# Tuning a nanobody against a ribonuclease P protein

The starting design is a 116-residue nanobody lying across helices and strands of the ribonuclease P protein component from a Chloroflexota bacterium. All structures and binding effects here are computed, not measured.

Target sequence: MPAEQRLRRKSDFDAVFREGIRASRGPLALRARARGEAAEEQPCRFGFAVSSRLGGAVQRNRIRRRLRESVRQLNLTGDCAGLDVVVIARQGAAEADFHQLDATLRSLVRRSLRQLRADGGAS

Starting binder: EVQLVESGGGLVQPGRSLTLSCAASGFTLDDSIAGWYRQAPGKQRELVAAIWDGLEPPADSVKGRFTISRDNAKNSIYLQMNSLRPEDTALYYCAAMDEETVDFYWGQGTQVTVSS

Predicted structure:
């Protein structure tokens, strides 16, 4: 995943956890925040949290790899912009196939984009 | 009800060590993202240390005087603070995220004062 599409700084993760909206569906949840008007044209940045309850290191890295591919496509197609997002894999994520994870993640991101852009416009 | 309760703060001399504790009730810290924050007078609250379990660690993760740890049997996290300096004086808060609800919770804070 390109560096400009990764959350890398403590302060960026902290802002997502303190200020981010939350959304969840099935095996995935996320917290997301808008970076501000200046960043609305920039790709979304992602971090991935995969609980140790979901399996050993190999299985958890497999889940991360699948989620990274899904978000890479979102940024490549321009379907996500201007957000910082932490994606959380939950119960069921190890058993889900890629299409299920991808569809779920896209739905959560789209919902979060709509909410954060509406909230930013209203405030 | 969810509670995070910090303890172990106090007055310490520069160069000494202190261990802060945070006990959770109402949810399980196991595999949670959790951390310690601090706020000095007139400053914004800042992240001091975090357990990034399951998360790729930030590139600027602190390796230094402060170490966070977790004891799942006691549903608690700890902050070991070494080589304390006067600028470490602050109110220290525990925070954690419930993985099921994705809610983020705060404790009430415990005061650490580093002074001669």
């Amino acid at each position: 995943m390109p560096a400009e599409q990764r959350l890398r700084r403590k302060s960026d993760f902290d802002a997502v956890f303190r200020e981010g909206i939350r959304a969840s569906r099935g095996p995935l949840a996320l917290r997301a925040r808008a970076r501000g008007e200046a960043a609305e044209e920039q790709p979304c940045r992602f971090g991935f949290a995969v609980s140790s309850r979901l399996g050993g290191a190999v299985q958890r890295n497999r889940i991360r790899r699948r989620l990274r591919e899904s978000v890479r496509q979102l940024n490549l197609t321009g379907d996500c912009a201007g957000l910082d997002v932490v994606v959380i894999a939950r119960q069921g994520a190890a058993e889900a196939d890629f299409h299920q994870l991808d569809a779920t993640l896209r739905s959560l991101v789209r919902r979060s984009l709509r909410q954060l852009r509406a909230d930013g416009g209203a405030s | 009800e969810v509670q995070l309760v910090e303890s172990g703060g106090g007055l310490v001399q520069p160069g000494r060590s202190l261990t802060l504790s945070c006990a959770a009730s109402g949810f399980t810290l196991d595999d949670s993202i959790a951390g310690w924050y601090r706020q000095a007078p007139g400053k914004q609250r800042e992240l001091v240390a975090a357990i990034w379990d399951g998360l790729e660690p930030p590139a600027d993760s602190v390796k230094g005087r402060f170490t966070i740890s977790r004891d799942n049997a006691k549903n608690s996290i700890y902050l070991q603070m070494n080589s304390l300096r006067p600028e470490d004086t602050a109110l220290y808060y525990c925070a954690a995220m419930d993985e099921e609800t994705v809610d983020f919770y705060w404790g009430q804070g415990t005061q650490v004062t580093v002074s001669s």

Numbering is sequential along each chain, without an antibody scheme. The binder's CDR1 loop sits by target S51 to R53. CDR2 covers target F13 and pairs its backbone with target V50, while CDR3 reaches target R22, R31, R53, I88 and R90. Framework residues lean on the target helix bearing K10, D14 and R18.

## 1. G54R

The G54R variant is predicted to lose much of its affinity. Binder G54 makes backbone hydrogen bonds with target V50 and R64. The variant cannot be placed reliably, so contacts do not explain the loss. The starting design remains the current lead.

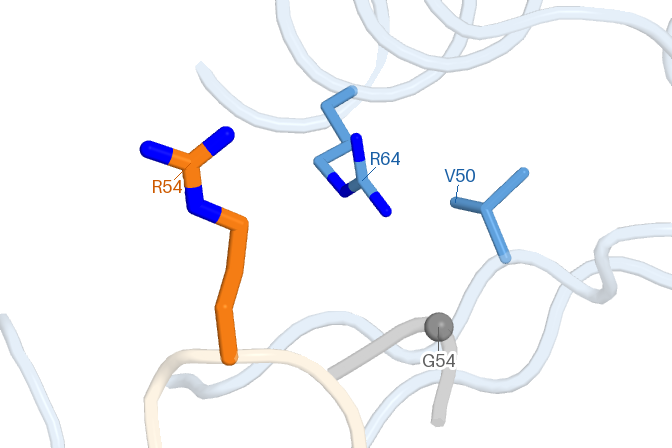
G54R overlaid on the earlier pose, with the old residue gray, the new one orange, and target V50 and R64 blue. Each close-up shows one of several predicted models, with close polar atoms joined by dashes; a bond that most other predictions lack is treated as absent in the text.

## 2. V102Q and D103H

The binder bearing V102Q and D103H is predicted to engage the target about as tightly as the current lead. Binder Q102 still touches target R22 and R31, but H103 gives up the salt bridge to R22. New contacts, including a bridge from binder D30 to target R53, may compensate. Neither substitution is kept.

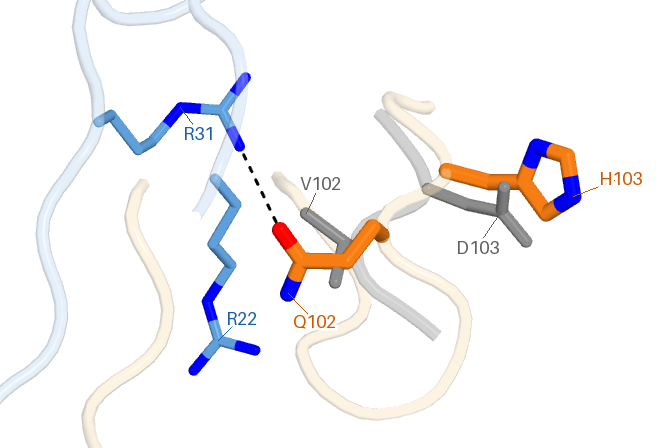
V102Q and D103H near target R22 and R31, with the old binder overlaid on the new pose.

## 3. D103S

The D103S variant is expected to engage the target less strongly than the current lead and is dropped. Serine cannot form aspartate's salt bridge with target R22. Yet trial 2 tolerates losing that bridge, and without a dependable pose the cause stays open.

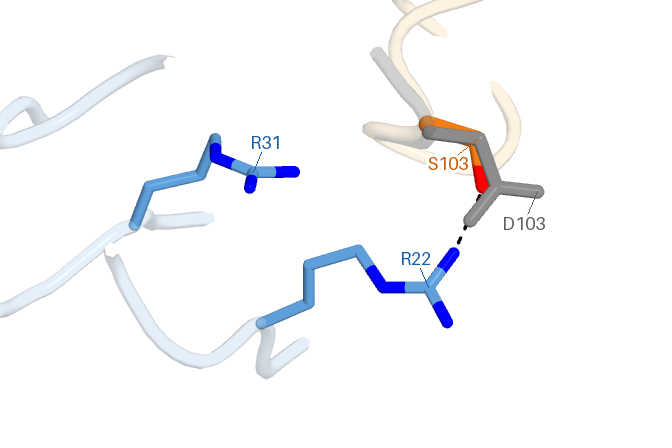
D103S beside target R22 and R31.

## 4. E99L

For E99L, predicted affinity improves over the current lead. Binder residue 99 trades a salt bridge with target R53 for packing against target I88, while binder T28 and D30 take up R53. Leucine plausibly adds hydrophobic contact without leaving the arginine unpartnered. E99L is carried forward.

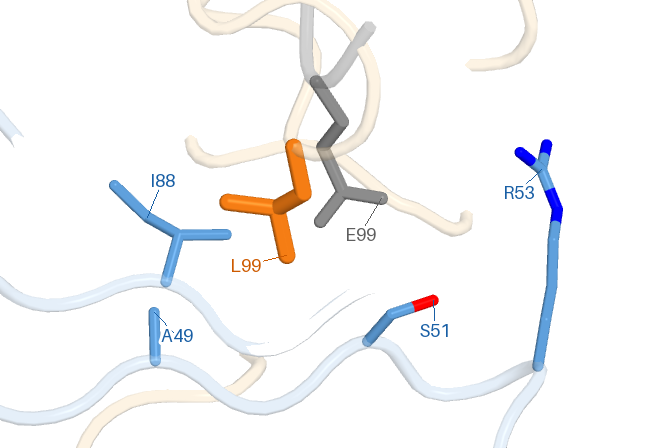
E99L among target A49, S51, R53 and I88.

## 5. D31N, L55T, M97L and V102A

The variant with D31N, L55T, M97L and V102A gains predicted affinity. Binder N31 keeps a hydrogen bond to target S51 but loses the R53 salt bridge. Binder T55 retains target F48 while releasing F13 and A49, and binder L97 and A102 preserve their predecessors' contacts. These changes do not explain the gain or single out a substitution. All four enter the current lead.

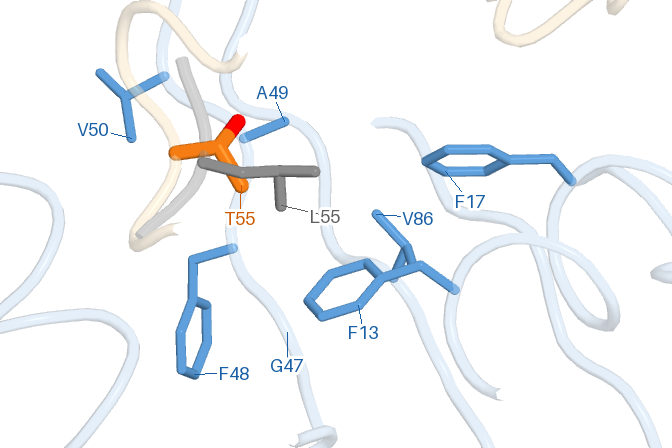
L55T near target F13, F17, F48 and A49.

## 6. W52V

The binder bearing W52V is modelled to hold the target less tightly than the current lead. Binder W52 rests against target F13 and F17, whereas valine finds no lasting contact, probably being too short to reach those rings. Tryptophan stays.

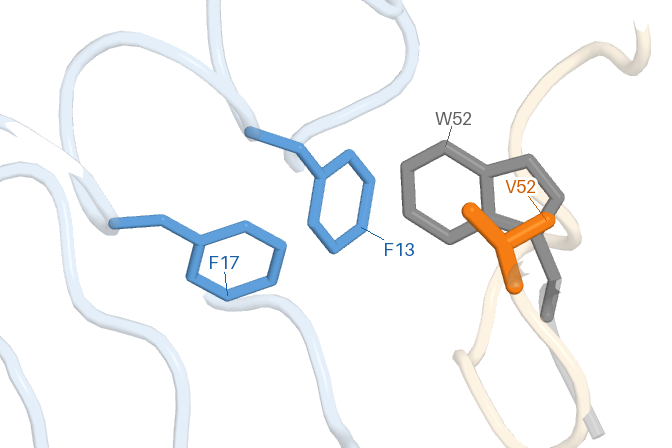
W52V beside target F13 and F17.

## 7. T28G, N31W, P58E and A102Y

With T28G, N31W, P58E and A102Y, predicted engagement is far weaker than the current lead's, and the set is discarded. Binder T28 and N31 ordinarily meet target R53, P58 meets target F13, and A102 meets target R22. Lost contacts or added bulk could be responsible, but no trustworthy pose emerges.

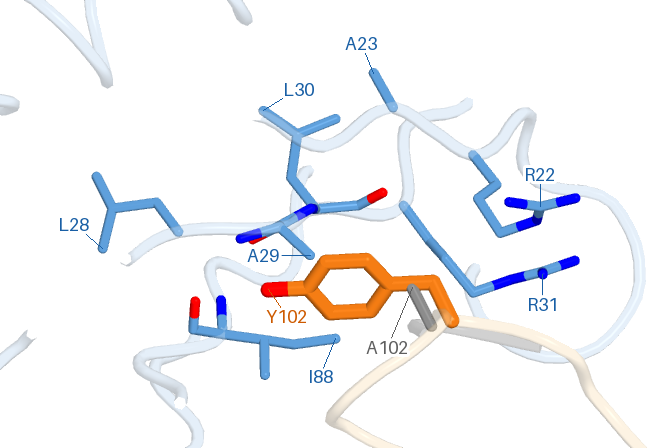
A102Y overlaid on the earlier pose near target R22, A29, R31 and I88.

## 8. P58M

For P58M, predicted affinity declines from the current lead. Proline nestles against target R9, K10 and F13; methionine makes only a backbone hydrogen bond to K10. Binder G54 also loses its backbone bonds, suggesting that proline's rigid ring helps position CDR2. Proline is retained.

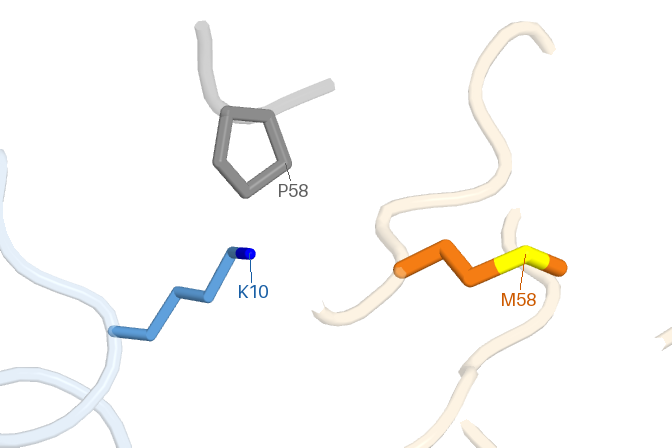
P58M near target K10, with the old binder overlaid on the new pose.

## 9. W52F, G54R, E100D and D103P

The W52F, G54R, E100D and D103P variant suffers a large predicted loss of affinity and is dropped. The replaced residues contact target F13, F17, V50, R64, R90 and R22, spanning much of the site. With its placement uncertain, the loss cannot be traced to any one change.

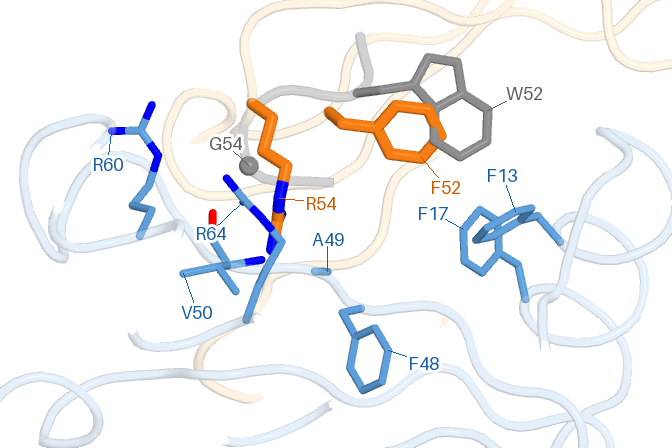
G54R and W52F overlaid on the earlier pose near target F13, F17, V50 and R64.

## 10. N31H, D53W, A59D and F104I

The binder bearing N31H, D53W, A59D and F104I is expected to bind less tightly than the current lead, which stands. Binder H31 preserves its contacts, W53 touches target S52, and D59 gains a salt bridge to target R8. However, binder I104 exchanges target R18 for R31, and binder E56 loses its bridge to target R6. New contacts alone do not guarantee improvement.

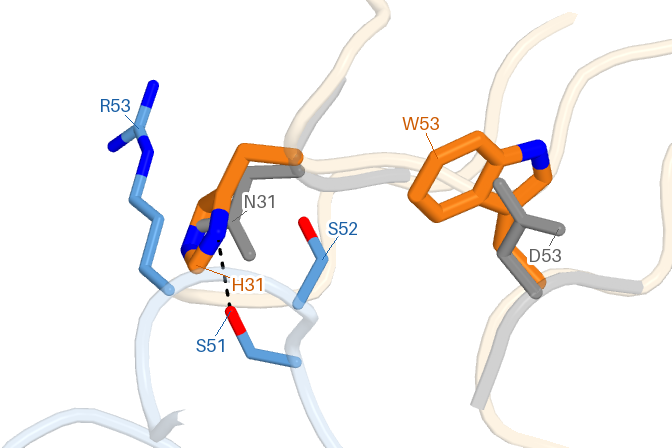
N31H and D53W beside target S51, S52 and R53.

## 11. W52V and E100D

The W52V and E100D variant is predicted to engage far less strongly than the current lead and is set aside. Binder V52 again lacks steady contact. Binder D100 gains a bridge to target R53, but binder G54 loses its backbone bonds. The decline exceeds that of W52V alone, suggesting that the shorter acid adds a cost here.

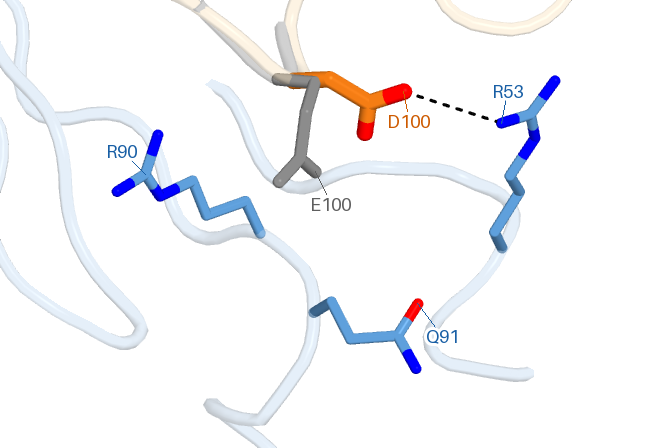
E100D near target R53, R90 and Q91.

## 12. W52V and F104Q

For W52V with F104Q, predicted affinity falls far below the current lead's, so neither is kept. Binder V52 leaves target F13 and F17, while binder Q104 keeps F17 but loses target R18. Comparison with W52V alone suggests that phenylalanine covers this patch better than polar glutamine.

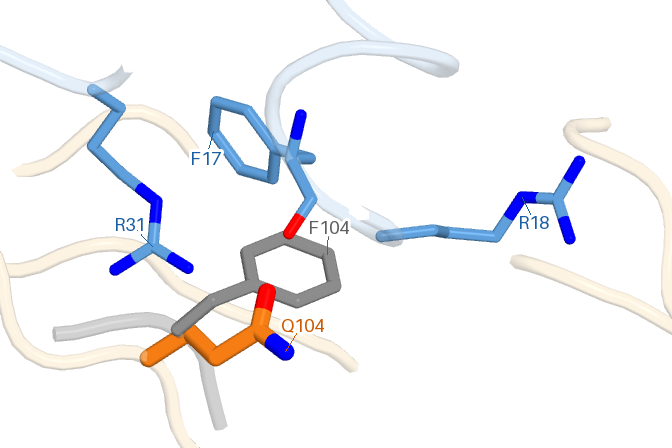
F104Q beside target F17, R18 and R31.

## 13. I33V, W52S, A59D and T101E

The I33V, W52S, A59D and T101E variant loses predicted affinity heavily and is discarded. Binder V33 still touches target F17, and E101 makes a backbone hydrogen bond with target R22. Binder S52 and D59 lack stable contacts, and G54's backbone bonds disappear, so a loosened CDR2 may be responsible.

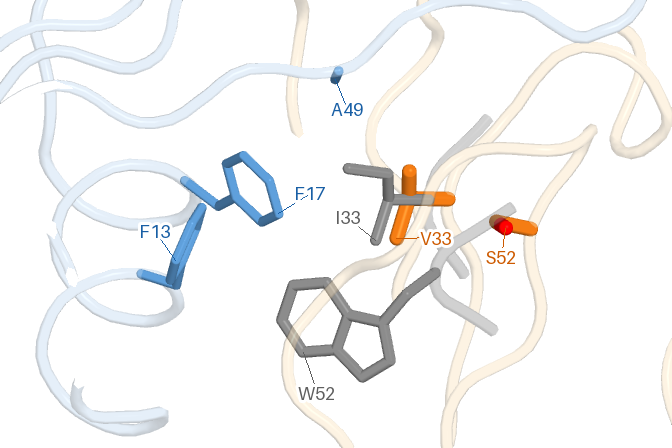
I33V and W52S near target F13, F17 and A49.

## 14. D30S, G54K, E56T and E100D

The binder bearing D30S, G54K, E56T and E100D is modelled to bind less tightly than the current lead, which stays. Binder S30 and T56 forfeit salt bridges to target R53 and R6, although binder D100 picks up R53. Binder K54 and A59 lose backbone pairing with target V50 and R8, again suggesting a less secure CDR2.

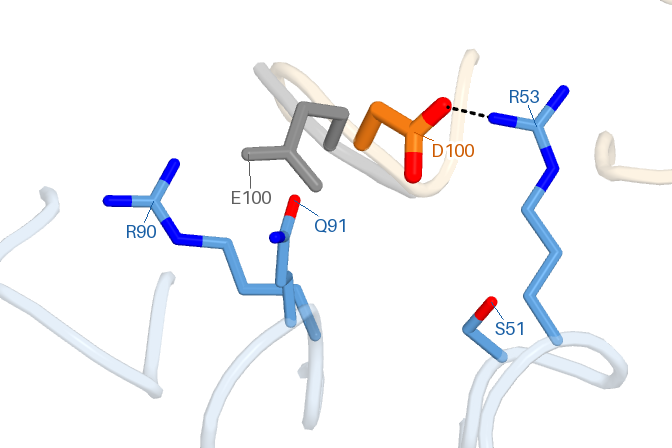
E100D among target S51, R53, R90 and Q91.

## 15. W52E, P58M, T101A and F104Y

With W52E, P58M, T101A and F104Y, the binder is predicted to engage far less strongly than the current lead and is dropped. No reliable pose results. Glutamate seems a poor replacement for tryptophan against target F13 and F17, and P58M is unfavorable alone, but their shares are unknown.

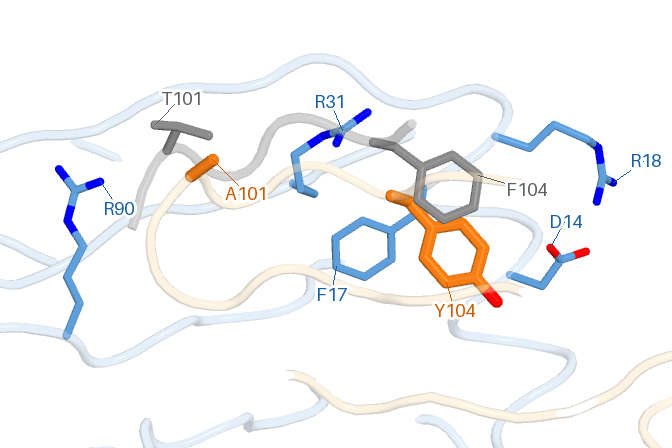
F104Y and T101A with target D14, F17, R18, R31 and R90.

## 16. E56H, E100A, T101F and F104Y

For E56H, E100A, T101F and F104Y, computed affinity drops steeply from the current lead, which is unchanged. The set removes acids that meet target R6 and R90 and enlarges two CDR3 side chains. Poorer charge matching or crowding is possible, but the pose is too uncertain to tell.

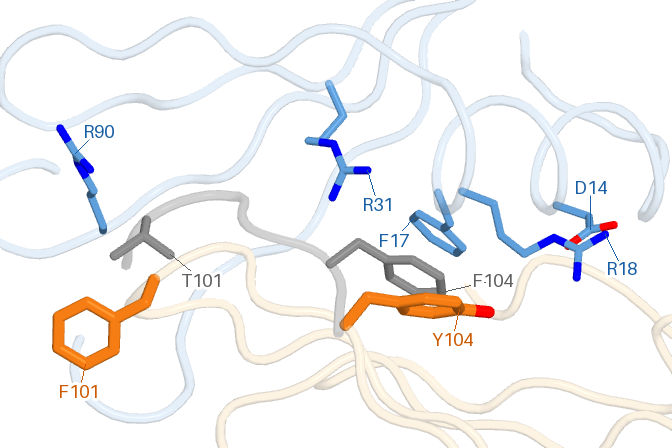
F104Y and T101F with target D14, F17, R18, R31 and R90.

## 17. N31S, W52Y, T55V and E100L

The N31S, W52Y, T55V and E100L variant is predicted to lose much of its affinity and is not kept. Binder Y52 touches target K10 instead of F13 and F17. Binder S31 and L100 lose hydrogen bonds with target S51 and R90. Packing of binder V55 against target F13 and A49 apparently cannot compensate.

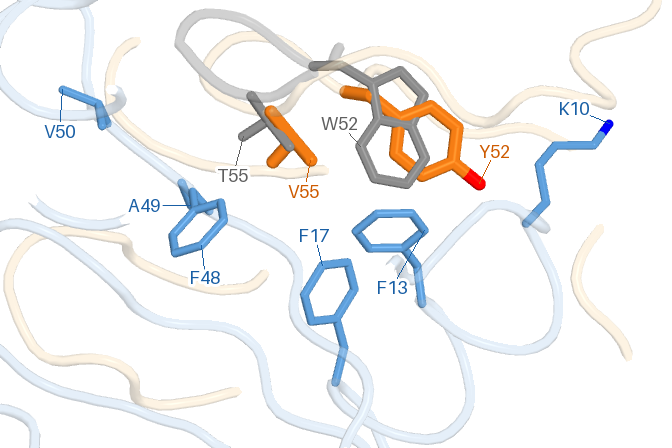
T55V and W52Y near target K10, F13, F17 and A49.

## 18. G54R and T55L

The binder bearing G54R and T55L is predicted to engage more tightly than the current lead and replaces it. Binder R54 keeps the backbone bonds to target V50 and R64 and adds packing against S52, despite the nearby positive charge of target R60. Restored binder L55 meets target F13 and A49 in place of F48.

Neither substitution is isolated here. The same R54 and L55 pair fares badly in trial 1, so its effect appears to depend on the substitutions adopted since.

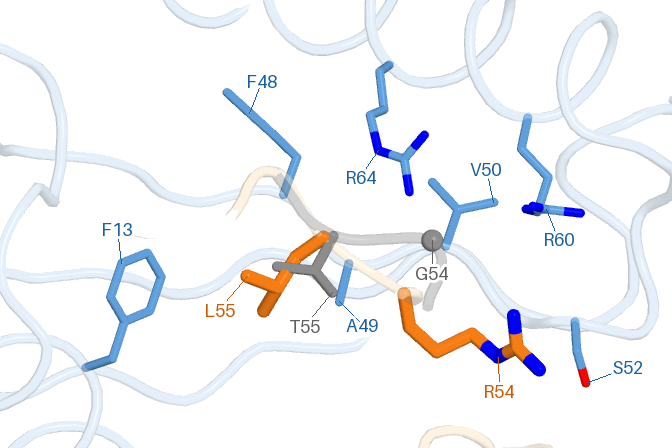
G54R and T55L among target F13, A49, V50, S52, R60 and R64.

## The resulting design and what the target wants

The best design overall comes from trial 18. It differs from the start by D31N, G54R, M97L, E99L and V102A, with a confidently modelled interface and far better predicted binding.

Final binder: EVQLVESGGGLVQPGRSLTLSCAASGFTLDNSIAGWYRQAPGKQRELVAAIWDRLEPPADSVKGRFTISRDNAKNSIYLQMNSLRPEDTALYYCAALDLETADFYWGQGTQVTVSS

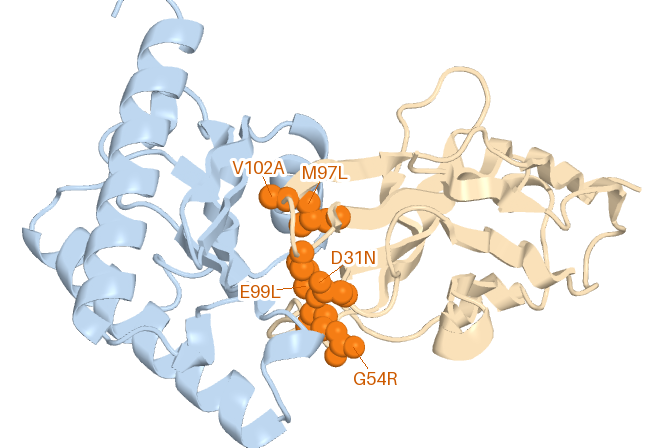
The final complex, with the target pale blue, the binder pale orange, and side chains that differ from the start as orange spheres.

The predictions favor hydrophobic cover over target F13 and F17, supplied by binder W52, P58 and F104 alongside I33, L55 and L97. They also favor leucine over glutamate at binder position 99, beside target I88. Around this core, polar binder T28, D30 and N31 hydrogen bond with target S51 to R53, and acidic binder E56 and D103 pair with target R68 and R22. Every lead preserves backbone pairing from binder positions 54 and 59 to target V50 and R8.

The predictions disfavor shrinking binder W52, replacing P58 with methionine, or changing D103 to serine, and no variant replacing F104 improves. Extra salt bridges to this arginine-rich target do not reliably make up for lost packing or backbone bonds. Arginine at binder position 54 is favored only in the final combination, so it should not be copied alone.